Designing a minibinder against a thiamine pyrophosphate-binding protein

Target, a thiamine pyrophosphate-binding protein from Chloroflexota (possibly one domain of it): MPSDQPVATGVSSEEIVSKLKNLGVDHVICIPDSYQKTLIARLTDDPDISFMIACTEDEAIGINAGLYIGGKNPVLVIQNNGIFASINTIKAIPLDAKIPTLMFVGQFQRDPMLPIEESKSRAVRMVEPTLETWGVPYYRIETPEDIGNIELGYKLAHDTLGPVAIIIGAPTI

Starting binder, 64 residues: MKFDYDEFASRLVNGELSKEEILEVMRELIKDLDEDNIRFLGFIIRFVAVNGDYDIIYELIEER

This is the structural model for those sequences.
Amino acid sequence: MPSDQPVATGVSSEEIVSKLKNLGVDHVICIPDSYQKTLIARLTDDPDISFMIACTEDEAIGINAGLYIGGKNPVLVIQNNGIFASINTIKAIPLDAKIPTLMFVGQFQRDPMLPIEESKSRAVRMVEPTLETWGVPYYRIETPEDIGNIELGYKLAHDTLGPVAIIIGAPTI
Amino acid sequence: MKFDYDEFASRLVNGELSKEEILEVMRELIKDLDEDNIRFLGFIIRFVAVNGDYDIIYELIEER
């Protein structure tokens, strides 16, 4: 199959925030990620969303669980390397403790002209196999037609009481 | 009530707290979710989950 077009064109940060607010998301815990720079900027500026930076993805997952237990509706914004760095915490908290956990995962260093599987970056190629090994569902967000996957992922996390990753496959706009 | 995060964390890590003592502090933190309390609640959750003490977490979820 010839590939002379970008595989991933990106999704509007304004639309992502609109979807999150319609779902009642009120907190975001973030590890900075250049792939999601415009999304992070909008979340930081939104008066209806409490925005917090964590020192590590392990800390972010714990904070997210505490907010959920405390009756809030949080989501995570993190980088692909954060999945590898925090895999034991992903097991212990969202999987084993059964905490709904929606994670926006930027595909840091992905060339959006290439399918994920053809990326030169090991992190880009390995994040989905890692999630599959641990039984963590995920959805790709690569083009505007993918925006509905945010609601699907949110619902799945809450229906299953577990983690779901939203893989941001191109820099947000 | 004054809360000493450092003393509590030390007792938690050293196994000096009962499950009920841990629950009571977590319930108090949940009443006021400012940034310091949120971070400390998250620390407690990580510690108890990694040690397999899921009963504490499940009880709080039921109280949501």

The site is mostly helical. It includes nonpolar target residues (M52, L67, I69, A92, I93, A97, I99), glycines (G62, G66, G70) and acids (D58, E59, D96). Below, target residues are labelled as such, and all others belong to the binder. Every structure and binding effect here is predicted, and none is measured. Each design mutates the running best, initially the starting binder, and is compared with it.

1. What do I45N, R46S and I61L do together? Result: a large predicted loss. In helix 3, I45 rests against target A65, I69 and I93, while R46 reaches target D58 and E59. N45 and S46 only graze the surface. Removing a nonpolar side chain and a positive charge beside two acids probably outweighs the new contacts of L61 with target Y68 and I69.

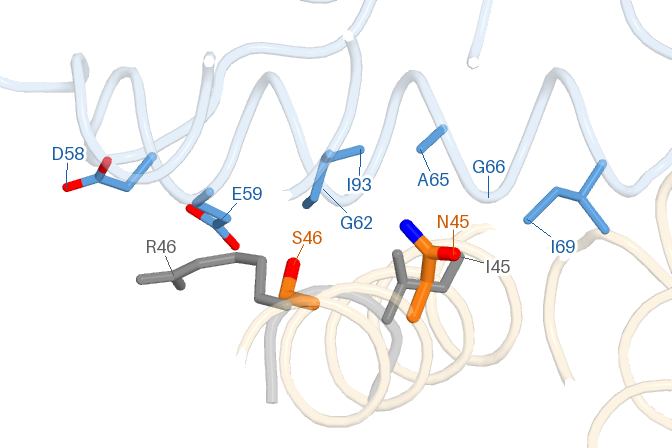
I45N and R46S near target D58, E59, I69 and I93, with old side chains gray, new ones orange and target residues blue. The close-ups each come from a single predicted structure, whose polar contacts are dashed; the text follows the consensus of the predictions, so the two can differ.

2. How does a design with L33H, I45W and Y54A fare? Result: the predicted loss is large. Originally, loop residue L33 meets target K72, I45 sits among nonpolar residues, and Y54 in helix 4 hydrogen-bonds to target D96. The mutant cannot be placed reliably on the target, so contacts offer no explanation. Tryptophan may simply be too bulky at position 45.

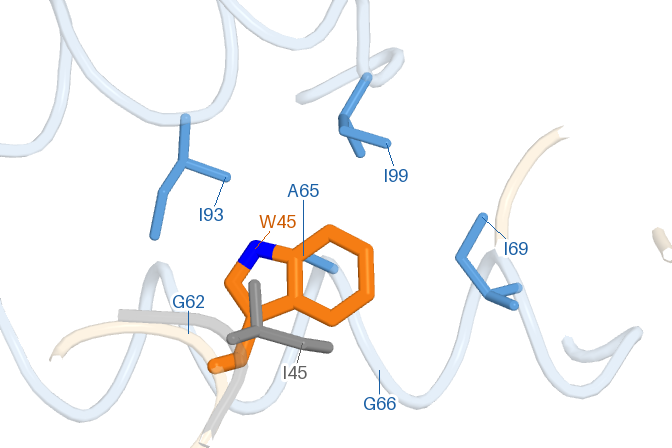
I45W beside target A65, I69, I93 and I99.

3. What follows from L33K and R39Q? Result: a large predicted loss. R39 in helix 3 forms a salt bridge with target E59 and a hydrogen bond to the backbone of target I53. Neutral Q39 makes neither, lying against target I63 instead. K33 has no stable contact, perhaps because target K72 repels it. Either mutation could be responsible.

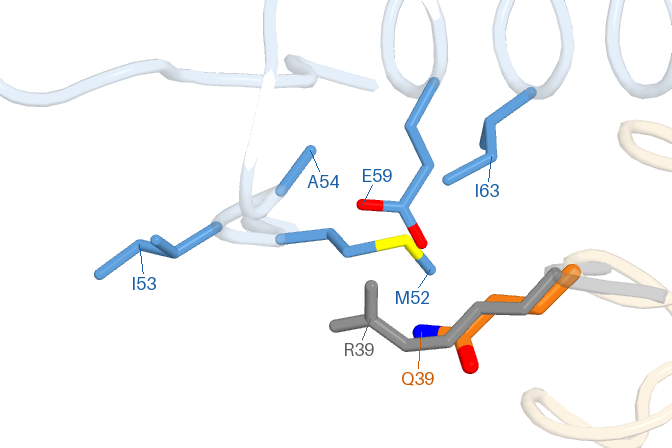
R39Q near target M52, I53, E59 and I63.

4. What is the effect of V50L with Y54A? Result: predicted binding is about unchanged. The longer L50, in helix 3, settles against target A92, which valine only brushes, while A54 gives up target D96 and A97. Either the two effects cancel or the tyrosine contributes little.

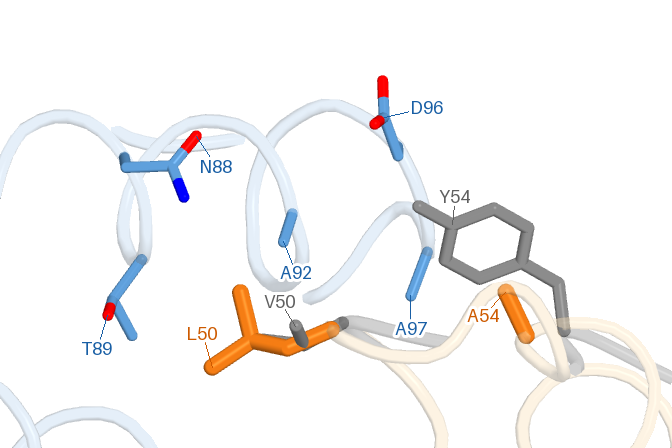
V50L and Y54A with target A92, D96 and A97.

5. How do I38W and Y58I compare with the running best? Result: they bring a large predicted loss. In helix 3, W38 keeps isoleucine's contacts with target M52 and L67 but trades target I63 for target H27. In helix 4, I58 loses both the tyrosine's hydrogen bond to the backbone of target D96 and its contact with target A97. Excess bulk at 38 and insufficient reach at 58 are both plausible causes.

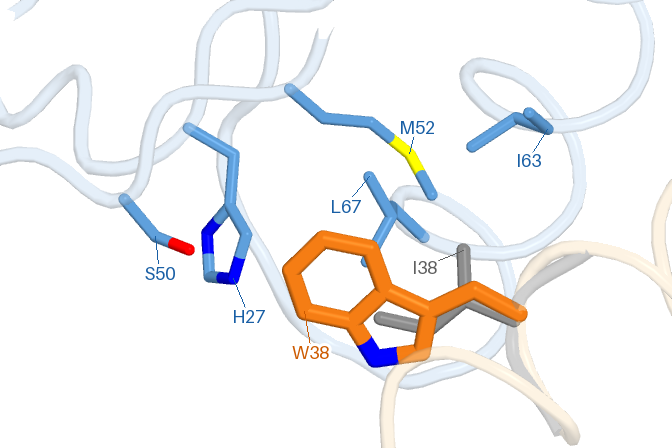
I38W among target H27, M52, I63 and L67.

6. What happens with I38S and I45V? Result: a predicted gain, and both mutations enter the running best. S38 keeps target M52 but releases target I63 and L67, and V45 keeps only target I69. Meanwhile L33 picks up target L67, and I57 and I61 reach target I69. Smaller side chains may let their neighbours settle closer, though neither mutation can be credited alone.

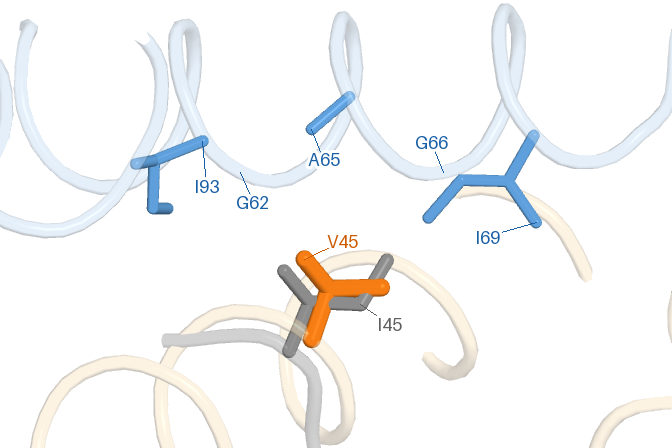
I45V facing target A65, I69 and I93.

7. What comes of I30L and L33V? Result: the design suffers a large predicted loss. Residue 30, in helix 2, shifts from target G70 to target I69. L33 spans target L67, G70 and K72, whereas the shorter V33 scarcely reaches target L67. V45 and I57 also lose target I69, suggesting that modest changes in shape can unsettle packing elsewhere.

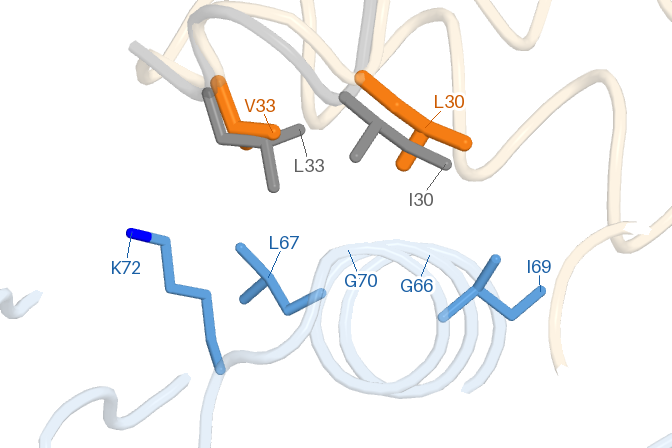
I30L and L33V near target L67, I69, G70 and K72.

8. Where do Y54I, L60V and R64I lead? Result: to a predicted loss. The terminal R64 hydrogen-bonds to the backbone of target Y68 and lies along target Y68, I69 and G71. I64 cannot make that bond and hardly touches the target. I54 drops target D96, while V60 in helix 4 retains target I69. Reduced reach at 64 is one likely contributor.

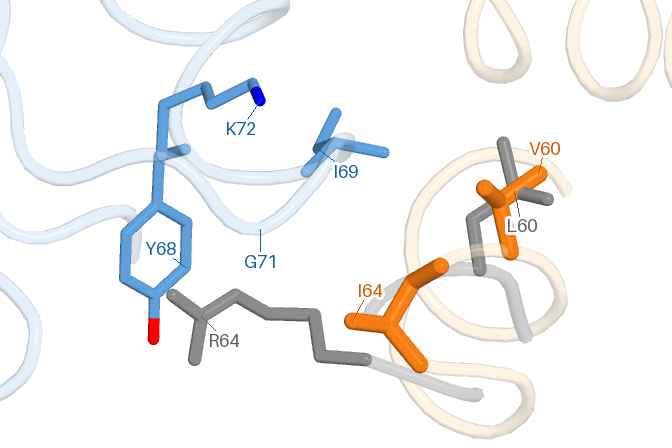
L60V and R64I beside target Y68, I69 and G71.

9. What do V50L and R64M change? Result: little in predicted binding. M64 lacks arginine's hydrogen bond but still lies against target Y68 and I69, so a long, flexible chain may matter more here than charge. L50 only skims target N88 and A92. V45, I57 and I61 lose target I69 without an evident net cost.

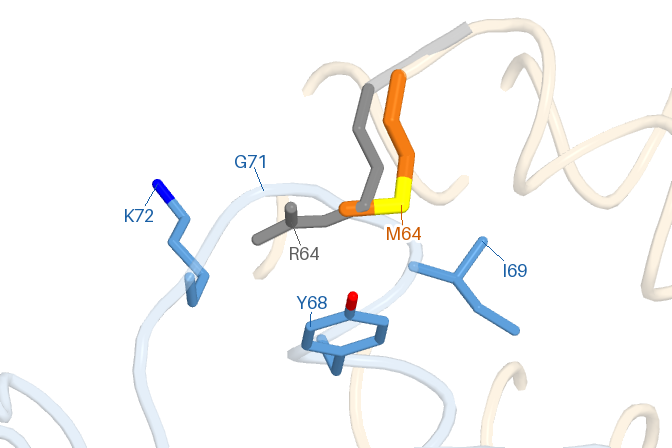
R64M beside target Y68, I69, G71 and K72.

10. How does the pair Y58R and R64W perform? Result: a loss is predicted. Both positions still hydrogen-bond to the target's backbone, but the partner moves from target D96 to A97 for residue 58, and from target Y68 to I69 for residue 64. Neither keeps its former packing, which hydrogen bonds alone apparently do not replace.

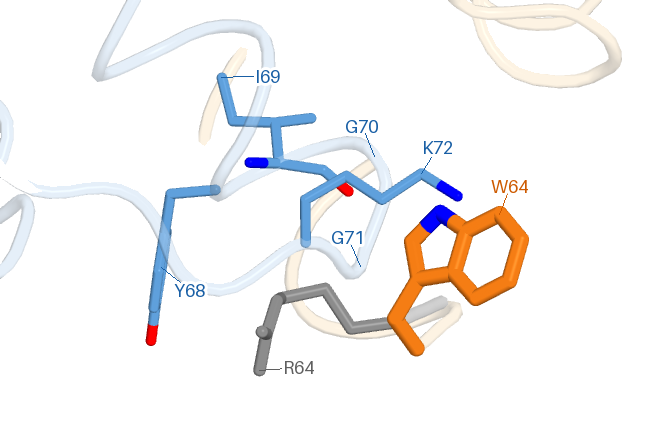
R64W with target Y68, I69 and G71.

11. What is the outcome of S38I, Y54L and Y58F? Result: no appreciable predicted change. L54 and F58 lose their hydrogen bonds to target D96, yet both stay against target A97, suggesting that the tyrosine hydroxyls are dispensable. I38 regains target L67 as L33 loses it, so the two may compete for that surface.

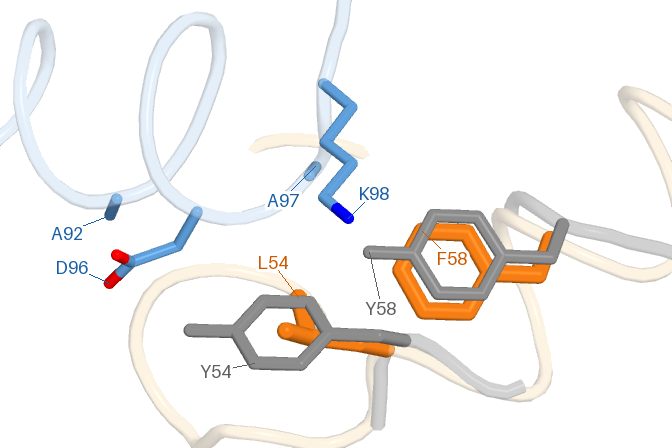
Y54L and Y58F near target D96 and A97.

12. What do Y5P, V50L and Y54L produce? Result: a predicted gain, and all three join the running best. L50 makes firmer contact with target A92 than valine does, and L54 covers target D96 and A97 without tyrosine's hydrogen bond. R46 gains a hydrogen bond to target T89. Position 5, in helix 1, has no stable target contact before or after. The leucines may work together, since each appears separately in designs with no net change, but an indirect effect of proline remains possible.

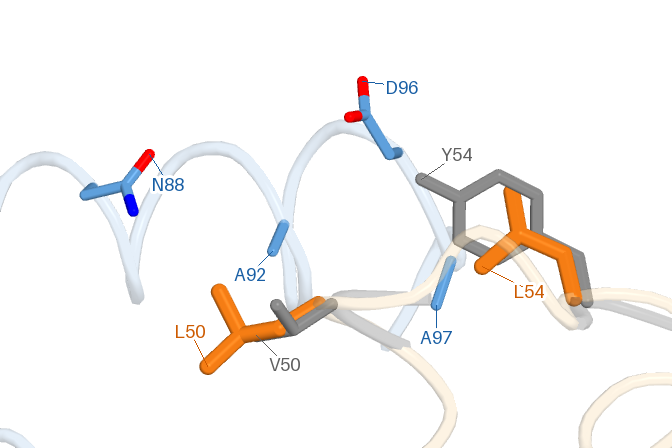
V50L and Y54L with target N88, A92, D96 and A97.

13. How does the binder respond to I30V and R39E? Result: with a predicted loss. V30 preserves the contact with target G70. E39 still touches target M52, but it loses the bond to target I53 and puts a negative charge beside target E59. Replacing a salt bridge with repulsion is the likelier cause.

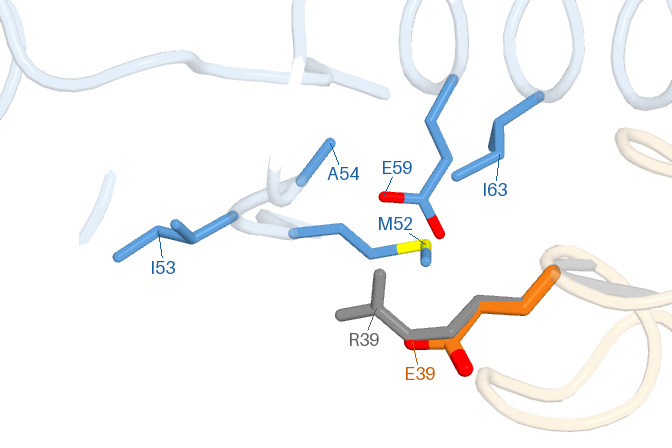
R39E near target M52, I53 and E59.

14. What happens when I30L accompanies V45I? Result: predicted binding stays about level. I45 exchanges target I69 for target A65 and I93, while L30 moves from target G70 onto target I69. R64 gains a hydrogen bond, and L33, S38 and L60 lose some packing. Tolerance of I30L here points toward L33V as the problem in design 7, although the surrounding sequences differ.

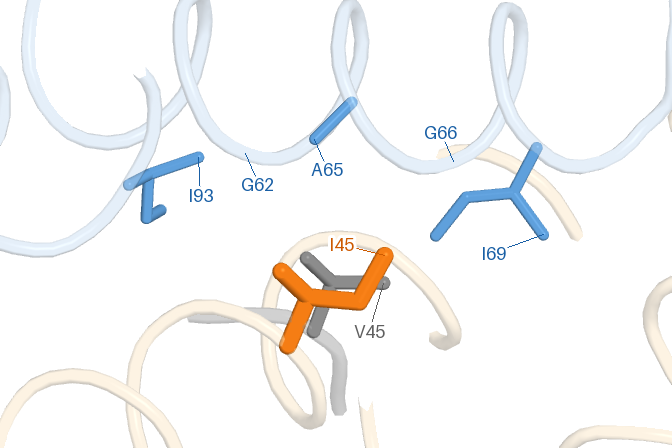
V45I facing target A65, I69 and I93.

15. What effect do R39W and R46D have? Result: a predicted loss. W39 spreads over target M52, A54, E59 and I63 but forfeits arginine's salt bridge and hydrogen bond. D46 loses the salt bridge to target D58 and the bond to target T89, leaving a short acid near other acids. Broader packing seems unable to make up for the two positive charges.

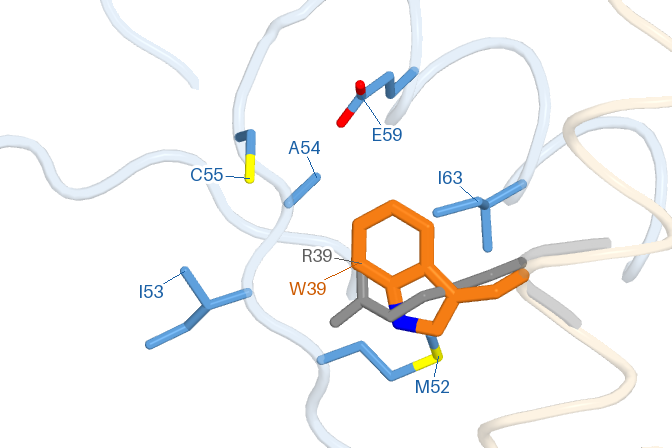
R39W among target M52, A54, E59 and I63.

16. How do L54N, I57R and I61R fare? Result: these helix 4 mutations give a large predicted loss. N54 lets go of target D96 and A97, while R57 stays against target A97. R61 leaves target I99 for target Y68 and bonds to the backbone of target A97 and K98. R46 also loses its bond to target T89. This largely nonpolar patch probably repays little of the cost of stripping water from polar side chains.

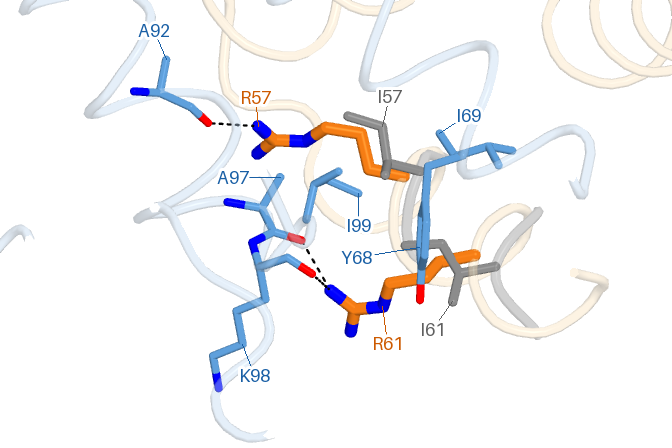
I57R and I61R near target Y68, A97, K98 and I99.

17. What results from L41F and V45M? Result: the pair gives a predicted loss. In helix 3, F41 adds target I69 to leucine's contact with target G66, and M45 extends beyond target I69 to target A65, I93 and I99. However, L33 loses target G70 and K72, and S38 loses target M52. The added bulk may prop that end of the interface away.

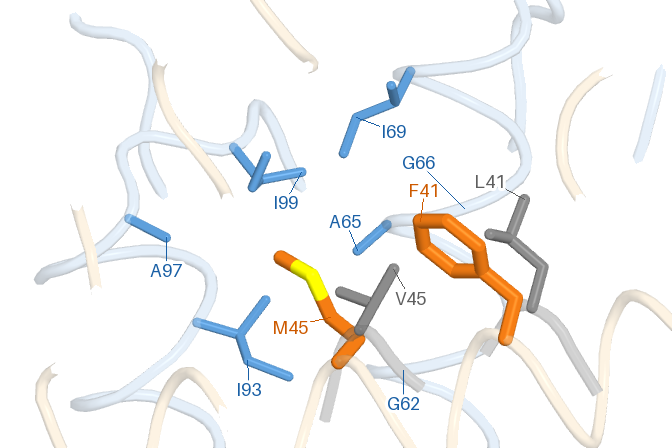
L41F and V45M with target A65, G66, I69, I93 and I99.

The overall best is design 12, which carries Y5P, I38S, I45V, V50L and Y54L. It shows a large predicted gain over the start, and its interface is modelled with confidence.

Final sequence: MKFDPDEFASRLVNGELSKEEILEVMRELIKDLDEDNSRFLGFIVRFVALNGDLDIIYELIEER

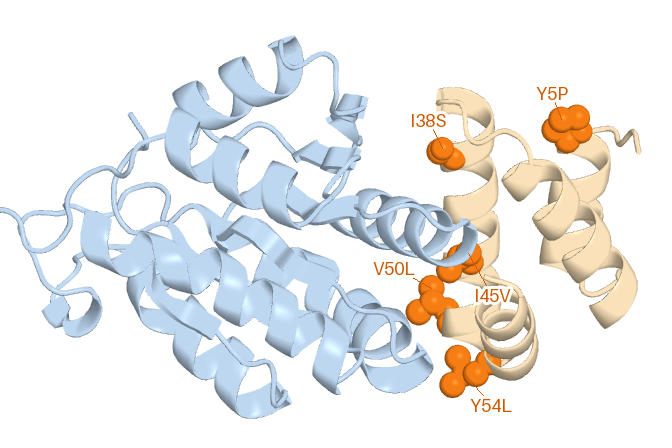
The final complex, with the target pale blue, the binder pale orange and side chains that differ from the start as orange spheres.

What does this target want from a binder? Because every design combines mutations, preferences at single positions are inferences. The predictions favor two arginines on helix 3: R39 for target E59 and the backbone of target I53, and R46 for target D58 and T89. Around them, they favor modest size, with serine or isoleucine at 38, leucine at 41, and valine or isoleucine at 45. Leucine at 33 appears to have the reach for target L67, G70 and K72.

Further along, the predictions favor a nonpolar face of L50, L54, I57, L60 and I61 against target I69, A92, A97 and I99, with an aromatic ring at 58 and a long, flexible arginine or methionine at 64. They disfavor removing or reversing the charges at 39 and 46, adding bulk at 38, 41 and 45, shortening residue 33 or making it polar, and turning the nonpolar face of helix 4 polar.